# Substitutions in a minibinder against RNase P component 2

The target is archaeal RNase P component 2.

Target sequence: MASKIKKLRLRPSARDRRRYFLVRARNEDVEKAILNYVGILGFARSAYMKVNLDAGDFKLEIGNGYIIGSCLVGSLDEVRAGLALVGIRVERVSGTLRGLKEKK

Starting binder: SEEEEEEKEEKELEELIKEIKELAEKYLDEKYKKIAEEALELIEEERKGGESPIYIKRLLIAILTYLKLTKGDPEYFKFFEEFKEELERRRNQ

Folding the sequences together gives this model.
């Protein structure tokens, strides 16, 4: 096992691809579920962030009580698992914010 | 310029560390304040050793998020302790 984490040489957009997802929950509850499941190191690895949108049209389309979360693609499965453990369903996943506008 | 961006990023990291220390002082008892200080020292060693500023920032944000969410609830102190031990393990390997 390596004595320290090896780092990939990264170009931000090409190597740190994110997935965006809709959840009906407060951001605090999402963060807590992720932290409880993956710990502090796992949370850092996921790079979880709530997306803050000031664009009025998109904000209106996601509905009341929803937020958009995002994380690195490599962490999506564990993020979804952590959310599922506390009953928070990820309702859509997309590599772009635009892709979240469509209903399933 | 690159030098201005590096100085801005370092200032951001310092502000995250300051806020973590403030919340640790507010929420943690003496034992866990010491654990928080030791974790920050280990992270600083990684930063000075050339670790990616992006990774360092993600660690600091995760610690800050943890403190804000738990607010000193003793049920969660074990997670913080395990975090520090994992950082030590990585340095010693």
């Amino acid at each position: 096992m390596a004595s320290k984490i090896k780092k990939l040489r990264l170009r931000p957009s090409a190597r740190d691809r994110r997935r965006y997802f809709l959840v009906r929950a407060r951001n605090e509850d999402v963060e807590k579920a992720i932290l409880n499941y993956v710990g502090i190191l796992g949370f850092a690895r996921s790079a979880y962030m709530k997306v803050n949108l000031d664009a009025g049209d998109f904000k209106l389309e996601i509905g009341n009580g929803y937020i958009i979360g995002s994380c690195l693609v490599g962490s999506l499965d564990e993020v979804r698992a952590g959310l599922a453990l506390v009953g928070i369903r990820v309702e859509r996943v997309s590599g772009t914010l635009r892709g979240l506008k469509e209903k399933k | 310029s690159e030098e201005e961006e590096e100085e801005k990023e370092e200032k951001e990291l310092e502000e995250l560390i300051k806020e973590i220390k403030e919340l640790a002082e507010k929420y943690l008892d003496e034992k866990y304040k010491k654990i928080a200080e030791e974790a920050l020292e280990l992270i600083e060693e990684e930063r000075k050793g050339g670790e990616s500023p992006i990774y360092i920032k993600r660690l600091l944000i995760a610690i800050l998020t943890y403190l804000k969410l738990t607010k000193g609830d003793p049920e969660y102190f074990k997670f913080f302790e395990e975090f520090k031990e994992e950082l030590e393990r990585r340095r010693n390997q």

Every structure and every verdict on binding here comes from computation, not measurement.

## R58I

The binder's R58, on helix 3, forms a salt bridge with the target's D16, rests against its A44 and A47, and lies near its similarly charged R18. R58I substitutes a shorter, branched, uncharged side chain.

For this variant, the interface is predicted to bind far worse, so the starting design remains the incumbent, the best design so far. No reliable bound arrangement emerges. Arginine's reach, flexibility or charge may be needed here, but the substitution removes them all together.

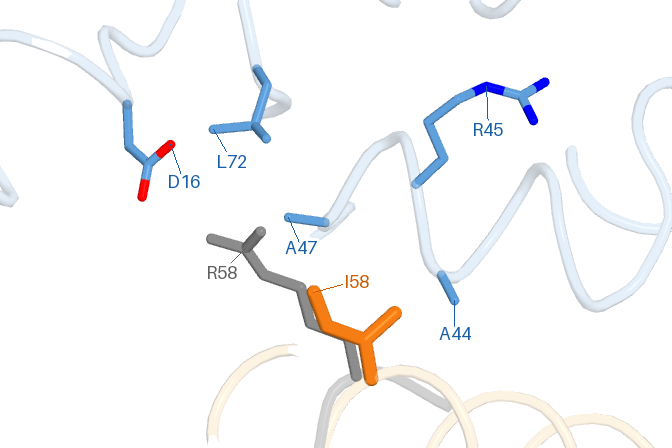
R58I overlaid on the earlier design's pose, with the old side chain in gray, the new one in orange, and target residues D16, A44, R45, A47 and L72 in blue. Dashes in these pictures mark polar contacts in a single prediction; the discussion ignores those that don't recur across predictions.

## T65Y

Further along binder helix 3, T65 touches the target's E31 and F43. T65Y exchanges this compact residue for a large aromatic one.

With T65Y in place, the binder is predicted to fall far short of the incumbent, and threonine stays. The variant cannot be placed on the target with confidence. A ring might in principle stack against target F43, but there is probably too little room for one.

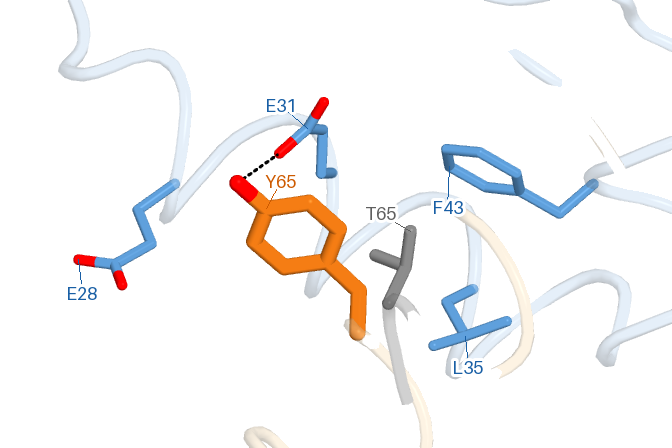
T65Y with target residues E28, E31, L35 and F43.

## E30D

The binder's E30 sits on helix 2 and has no consistent contact with the target. E30D keeps the negative charge and shortens the side chain by one carbon.

Once E30D is in the sequence, affinity is expected to be higher, and this variant becomes the incumbent. D30 makes no lasting contact either, although the binder shifts on the target. The effect may be indirect, since the contacts do not explain it.

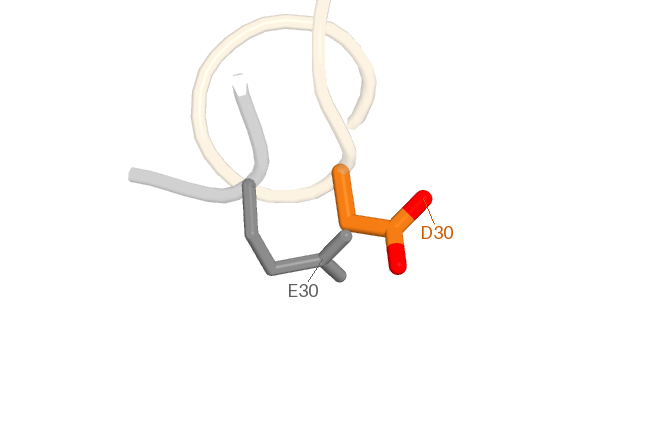
E30D, with no target residue near enough to draw.

## L69M

On binder helix 3, L69 lies against the target's E28, E31 and K32, charged helix residues whose carbon stems offer some nonpolar surface. L69M substitutes an unbranched, more flexible hydrophobic residue.

The variant is predicted to associate with the target far less readily than the incumbent and is dropped. M69 keeps target K32 and reaches L35 but leaves E28 and E31, while binder T65 loses its contact with target F43. Leucine's particular shape seems to matter beyond its hydrophobicity.

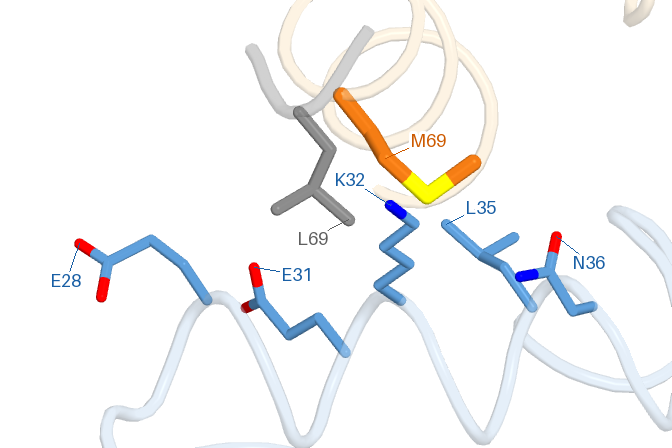
L69M with target residues E28, E31, K32, L35 and N36.

## F83Y

F83, on binder helix 4, covers the target's hydrophobic I40 and L41. F83Y adds a hydroxyl to the tip of the ring.

The variant's affinity is estimated to be far lower than the incumbent's, so phenylalanine stays. There is no trustworthy pose to inspect. A plausible cause is that the hydroxyl would have to shed water against a greasy patch that offers no hydrogen bond in return.

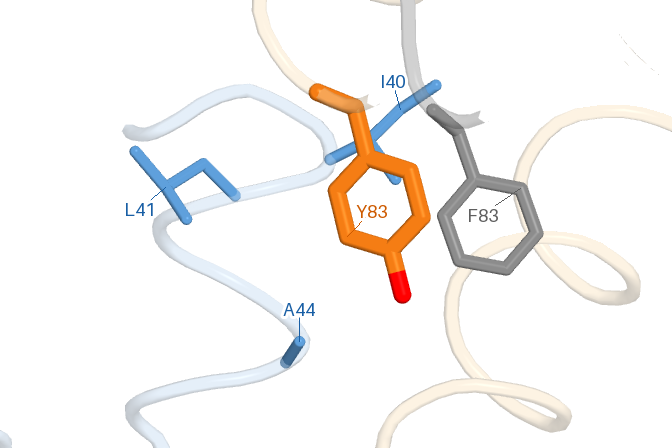
F83Y with target residues I40, L41 and A44.

## R58P

In the incumbent, binder R58 touches the target's L10, A44 and A47, without its earlier salt bridge. R58P puts proline at this helix 3 position.

Predicted binding under R58P is severely impaired, and the substitution is discarded. As with isoleucine, the binder's placement becomes uncertain. Proline lacks a backbone amide hydrogen and may distort the helix. Both replacements also remove a long side chain lying across the target, which could be their common problem.

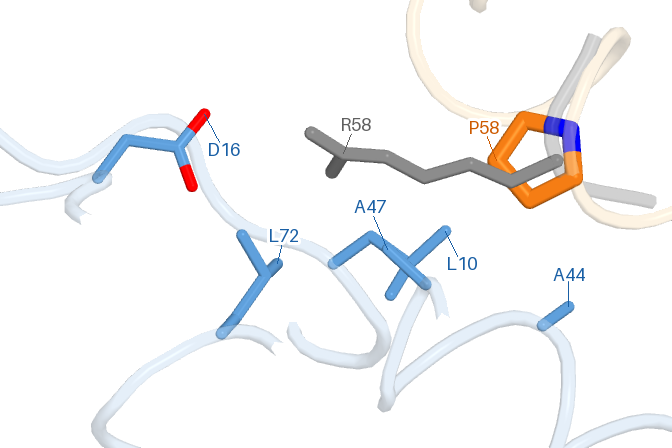
R58P overlaid on the earlier design's pose, with target residues L10, D16, A44, A47 and L72.

## E45K

E45, on binder helix 2, does not regularly touch the target. E45K reverses its charge.

The modelled interface binds about as well as before, and the incumbent stands. The pose moves, but K45 finds no stable partner. Charge probably matters little at a position outside the interface.

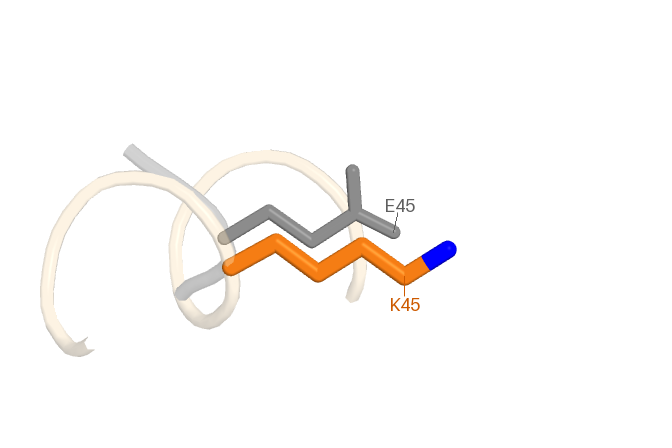
E45K, with the old binder overlaid on the new pose and no target residue near enough to draw.

## F79Y

The binder's F79, on helix 4, leans on the target's N36. F79Y gives the ring a hydroxyl capable of hydrogen bonding.

With F79Y in place, the binder roughly matches the incumbent in predicted binding, and the change is not kept. The binder repositions, leaving Y79 only grazing target N36 and I40. The hydroxyl appears to be tolerated here, unlike at binder position 83, but to add nothing useful.

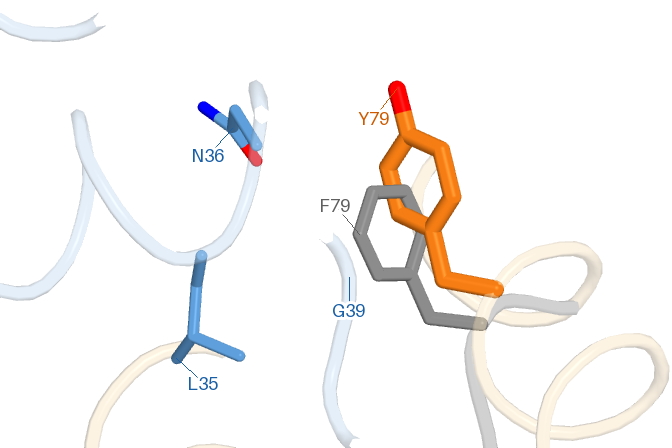
F79Y with target residues L35, N36 and G39.

## L69Y

Binder L69 still nestles among the target's E28, E31 and K32. L69Y offers these residues a rigid ring with a polar tip.

Once L69Y is in the sequence, affinity is expected to be much lower, so leucine remains. The prediction yields no dependable pose. Taken with methionine, this suggests a site that suits a compact, branched side chain and has trouble with longer ones, whether flexible or aromatic.

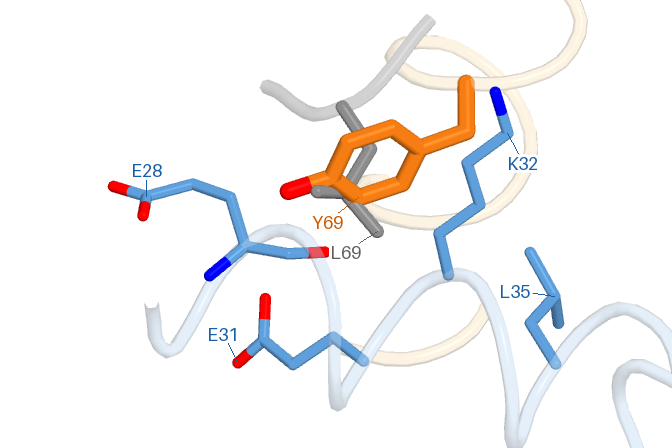
L69Y with target residues E28, E31, K32 and L35.

## E6L

E6 lies on binder helix 1, with no persistent target contact. E6L trades its charge for a hydrophobic side chain.

The variant is predicted to associate about as readily as the incumbent and is not adopted. The pose changes, yet L6 does not settle against the target. Extra hydrophobicity presumably earns nothing without a surface to cover.

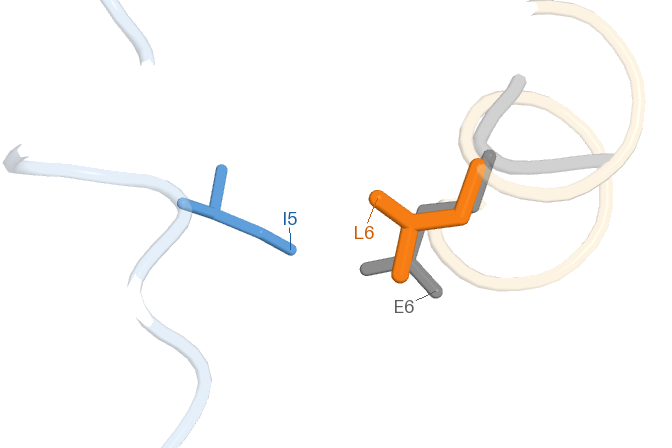
E6L, with the old binder overlaid on the new pose and target residue I5 shown.

## F79W

On binder helix 4, F79 still touches the target's N36. F79W enlarges its ring to an indole.

This variant's affinity is estimated to be higher than the incumbent's, and F79W is carried forward alongside E30D. W79 retains target N36 and extends to L35. Since tyrosine makes little difference here, the likely benefit is a broader ring system that covers more of the target helix.

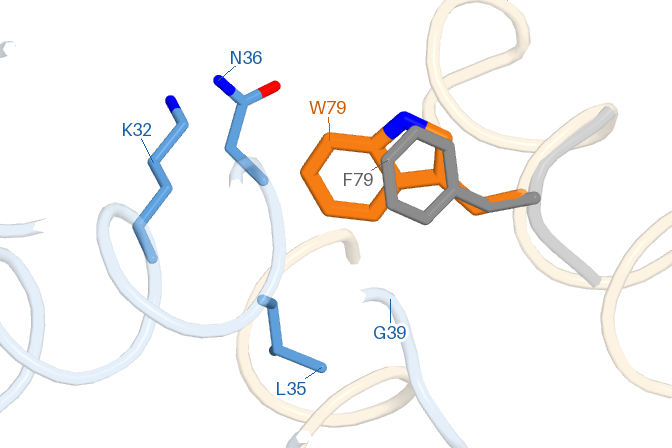
F79W with target residues K32, L35, N36 and G39.

## Y55V

The binder's Y55, on helix 3, contacts the target's L10. Y55V replaces the aromatic ring with a small, branched side chain.

Predicted binding under Y55V is essentially preserved, and the incumbent keeps its place. V55 still meets target L10, and binder R58 gains a contact with target L72. The ring seems dispensable when valine can reach the same partner.

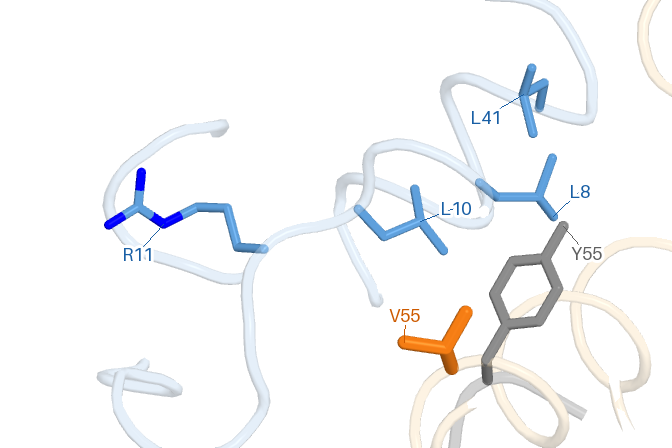
Y55V with target residues L8, L10, R11 and L41.

## Y66A

Y66, on binder helix 3, touches the target's I40 in the incumbent. Y66A cuts the side chain back to a methyl group.

For this variant, the interface is predicted to bind better, and Y66A joins E30D and F79W in the incumbent. Despite its size, A66 touches both L35 and I40 on the target. Binder K71 gains a salt bridge with target E28, and binder W79 now lies against target K32 and hydrogen bonds to target N36. Binder R58 also no longer sits near the positive charge of target R18.

Removing the ring probably lets the helices seat more snugly, so that a smaller residue improves its neighbors' contacts.

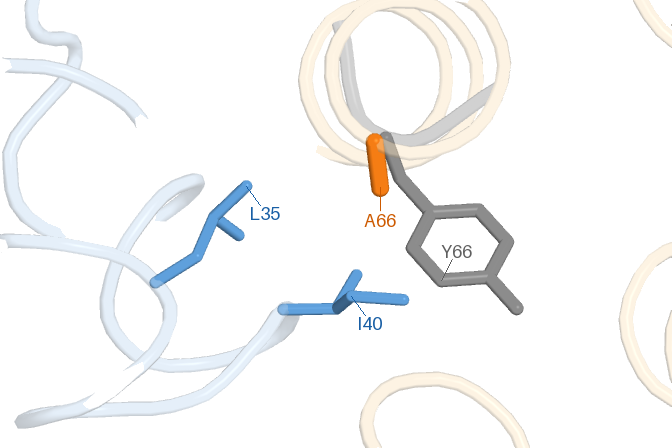
Y66A with target residues L35 and I40.

## A66I

The binder's new A66 faces the hydrophobic target residues L35 and I40. A66I presents them with a larger nonpolar side chain.

With A66I in place, the binder is predicted to underperform the incumbent by a wide margin, and alanine stays. I66 touches the same partners, but binder A62 loses target F43 and binder F80 loses target I40. Isoleucine, perhaps like tyrosine before it, seems to prop the surfaces apart.

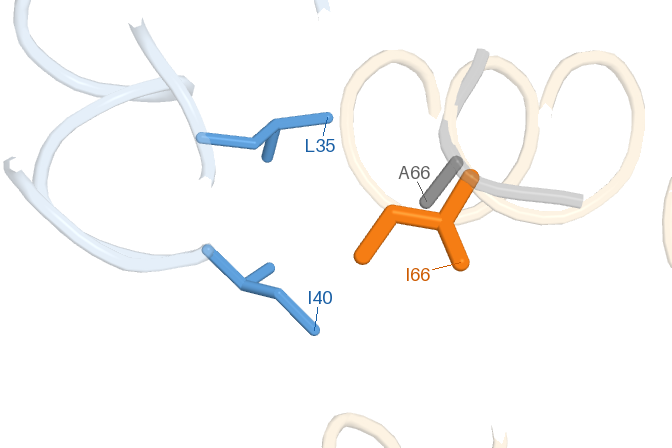
A66I with target residues L35 and I40.

## E45A

The binder's E45, on helix 2, still has no regular partner on the target. E45A removes its charge and most of its side chain.

Once E45A is in the sequence, expected affinity is about unchanged, and the incumbent is retained. A45 does not engage the target either. Neither reversing nor removing the charge has much effect, which suggests this position plays little part in recognition.

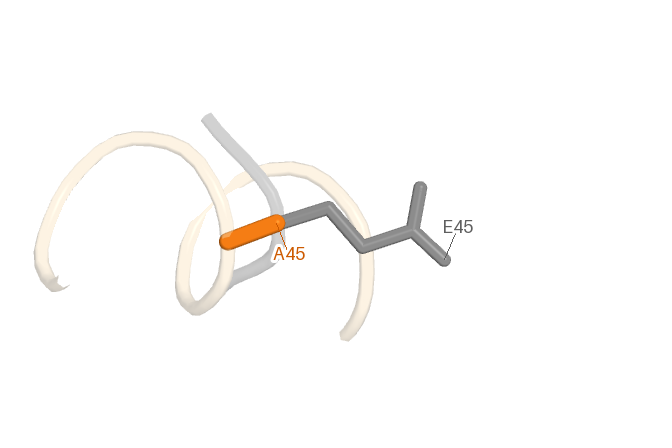
E45A, with no target residue near enough to draw.

## E6L on a new background

E6L returns, now in a binder that also carries F79W and Y66A. The helix 1 glutamate still lacks a stable target contact.

The variant is predicted to associate about as readily as the incumbent and is set aside. L6 again finds no lasting partner. The pose shifts so that binder R58 forms a salt bridge with target D16 but also approaches target R18. That attraction and repulsion may offset each other.

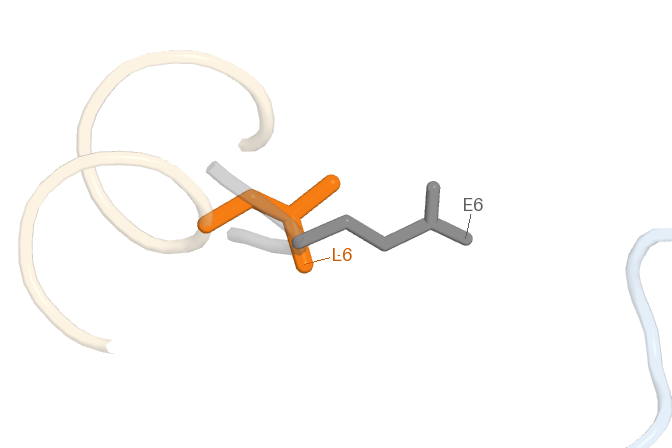
E6L, with no target residue close enough to show.

## E51K

E51 sits in a binder loop. It touches the target's K7 in the starting design but has no consistent contact in the incumbent. E51K makes it positive.

The variant's affinity is estimated to be close to the incumbent's, so glutamate stays. The binder moves, and K51 forms no stable contact. This loop position apparently contributes little to the current interface.

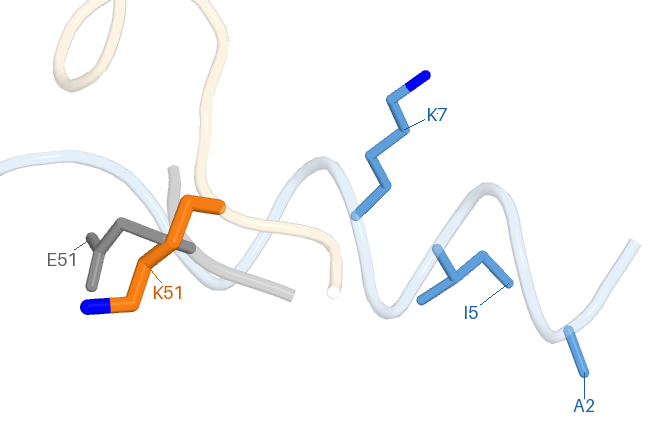
E51K with target residues A2, I5 and K7.

## A62W

On binder helix 3, A62 tucks against the target's F43 and A44. A62W replaces its methyl group with the largest side chain available.

Predicted binding under A62W is greatly impaired, and alanine is kept. No convincing bound pose is found. Where alanine already reaches the target, the backbones are likely too close to admit tryptophan, however useful it is at binder position 79.

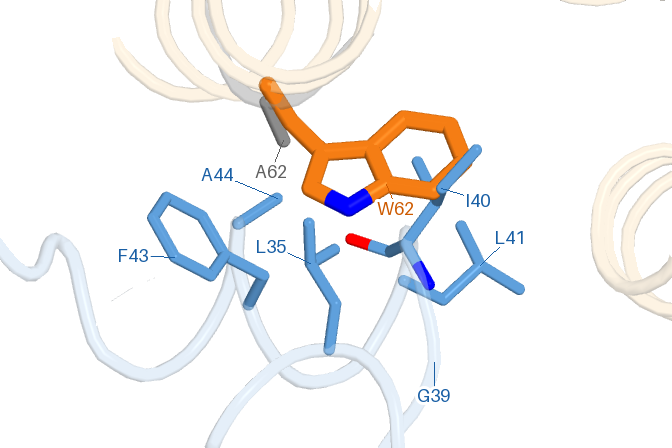
A62W overlaid on the earlier design's pose, with target residues L35, G39, I40, L41, F43 and A44.

## Y55V on a new background

In the incumbent carrying Y66A, binder Y55 no longer touches the target consistently. Y55V again puts valine at this helix 3 position.

The modelled interface binds much as before, and the incumbent stands. V55 contacts target L10 and R11, but binder R58 comes near the like charge of target R18, and binder Y76 loses its hydrogen bond and packing with target K32. The gains and losses may roughly cancel.

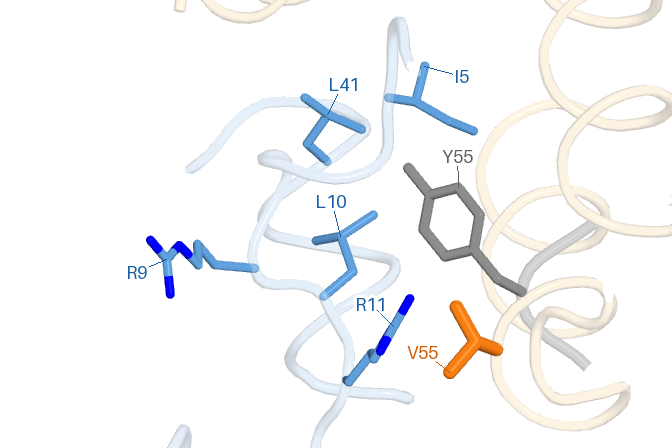
Y55V with target residues I5, R9, L10, R11 and L41.

## E30D, Y66A and F79W together

The best design carries E30D, Y66A and F79W. It is predicted to bind far better than the starting design, and its interface is modelled with confidence.

Final binder: SEEEEEEKEEKELEELIKEIKELAEKYLDDKYKKIAEEALELIEEERKGGESPIYIKRLLIAILTALKLTKGDPEYFKWFEEFKEELERRRNQ

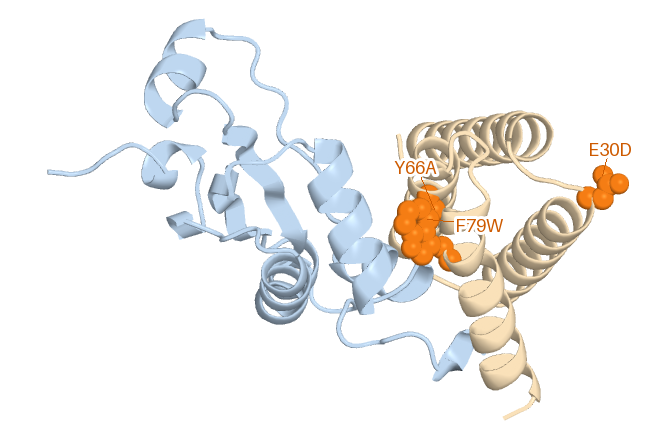
The whole final complex, with the target in pale blue, the binder in pale orange, and the side chains that differ from the start as orange spheres.

## What this target wants from a binder

The predictions favor a binder that lays helices 3 and 4 across the target's hydrophobic L35, I40, L41, F43 and A44. Along binder helix 3, they favor small residues where the surfaces meet: alanine at 62 and 66, and threonine at 65. These are flanked by a long arginine at 58, lying over target A44 and A47, and a leucine at 69, fitted among target E28, E31 and K32.

On binder helix 4, the predictions favor aromatic residues. Tryptophan at 79 spans target K32, L35, N36 and I40 and hydrogen bonds to N36, while phenylalanine at 83 covers target I40 and L41. Binder F80 and L87 add hydrophobic packing, binder K71 pairs with target E28, and binder Y76 hydrogen bonds to target K32, though no variant tests these supporting residues directly.

The substitutions tried at binder positions 6, 45, 51 and 55 make little predicted difference, while aspartate at 30 is favored for reasons the contacts do not reveal. In the binder, the predictions argue against added bulk at 62, 65 or 66, isoleucine or proline at 58, methionine or tyrosine at 69, and a hydroxyl on the ring at 83.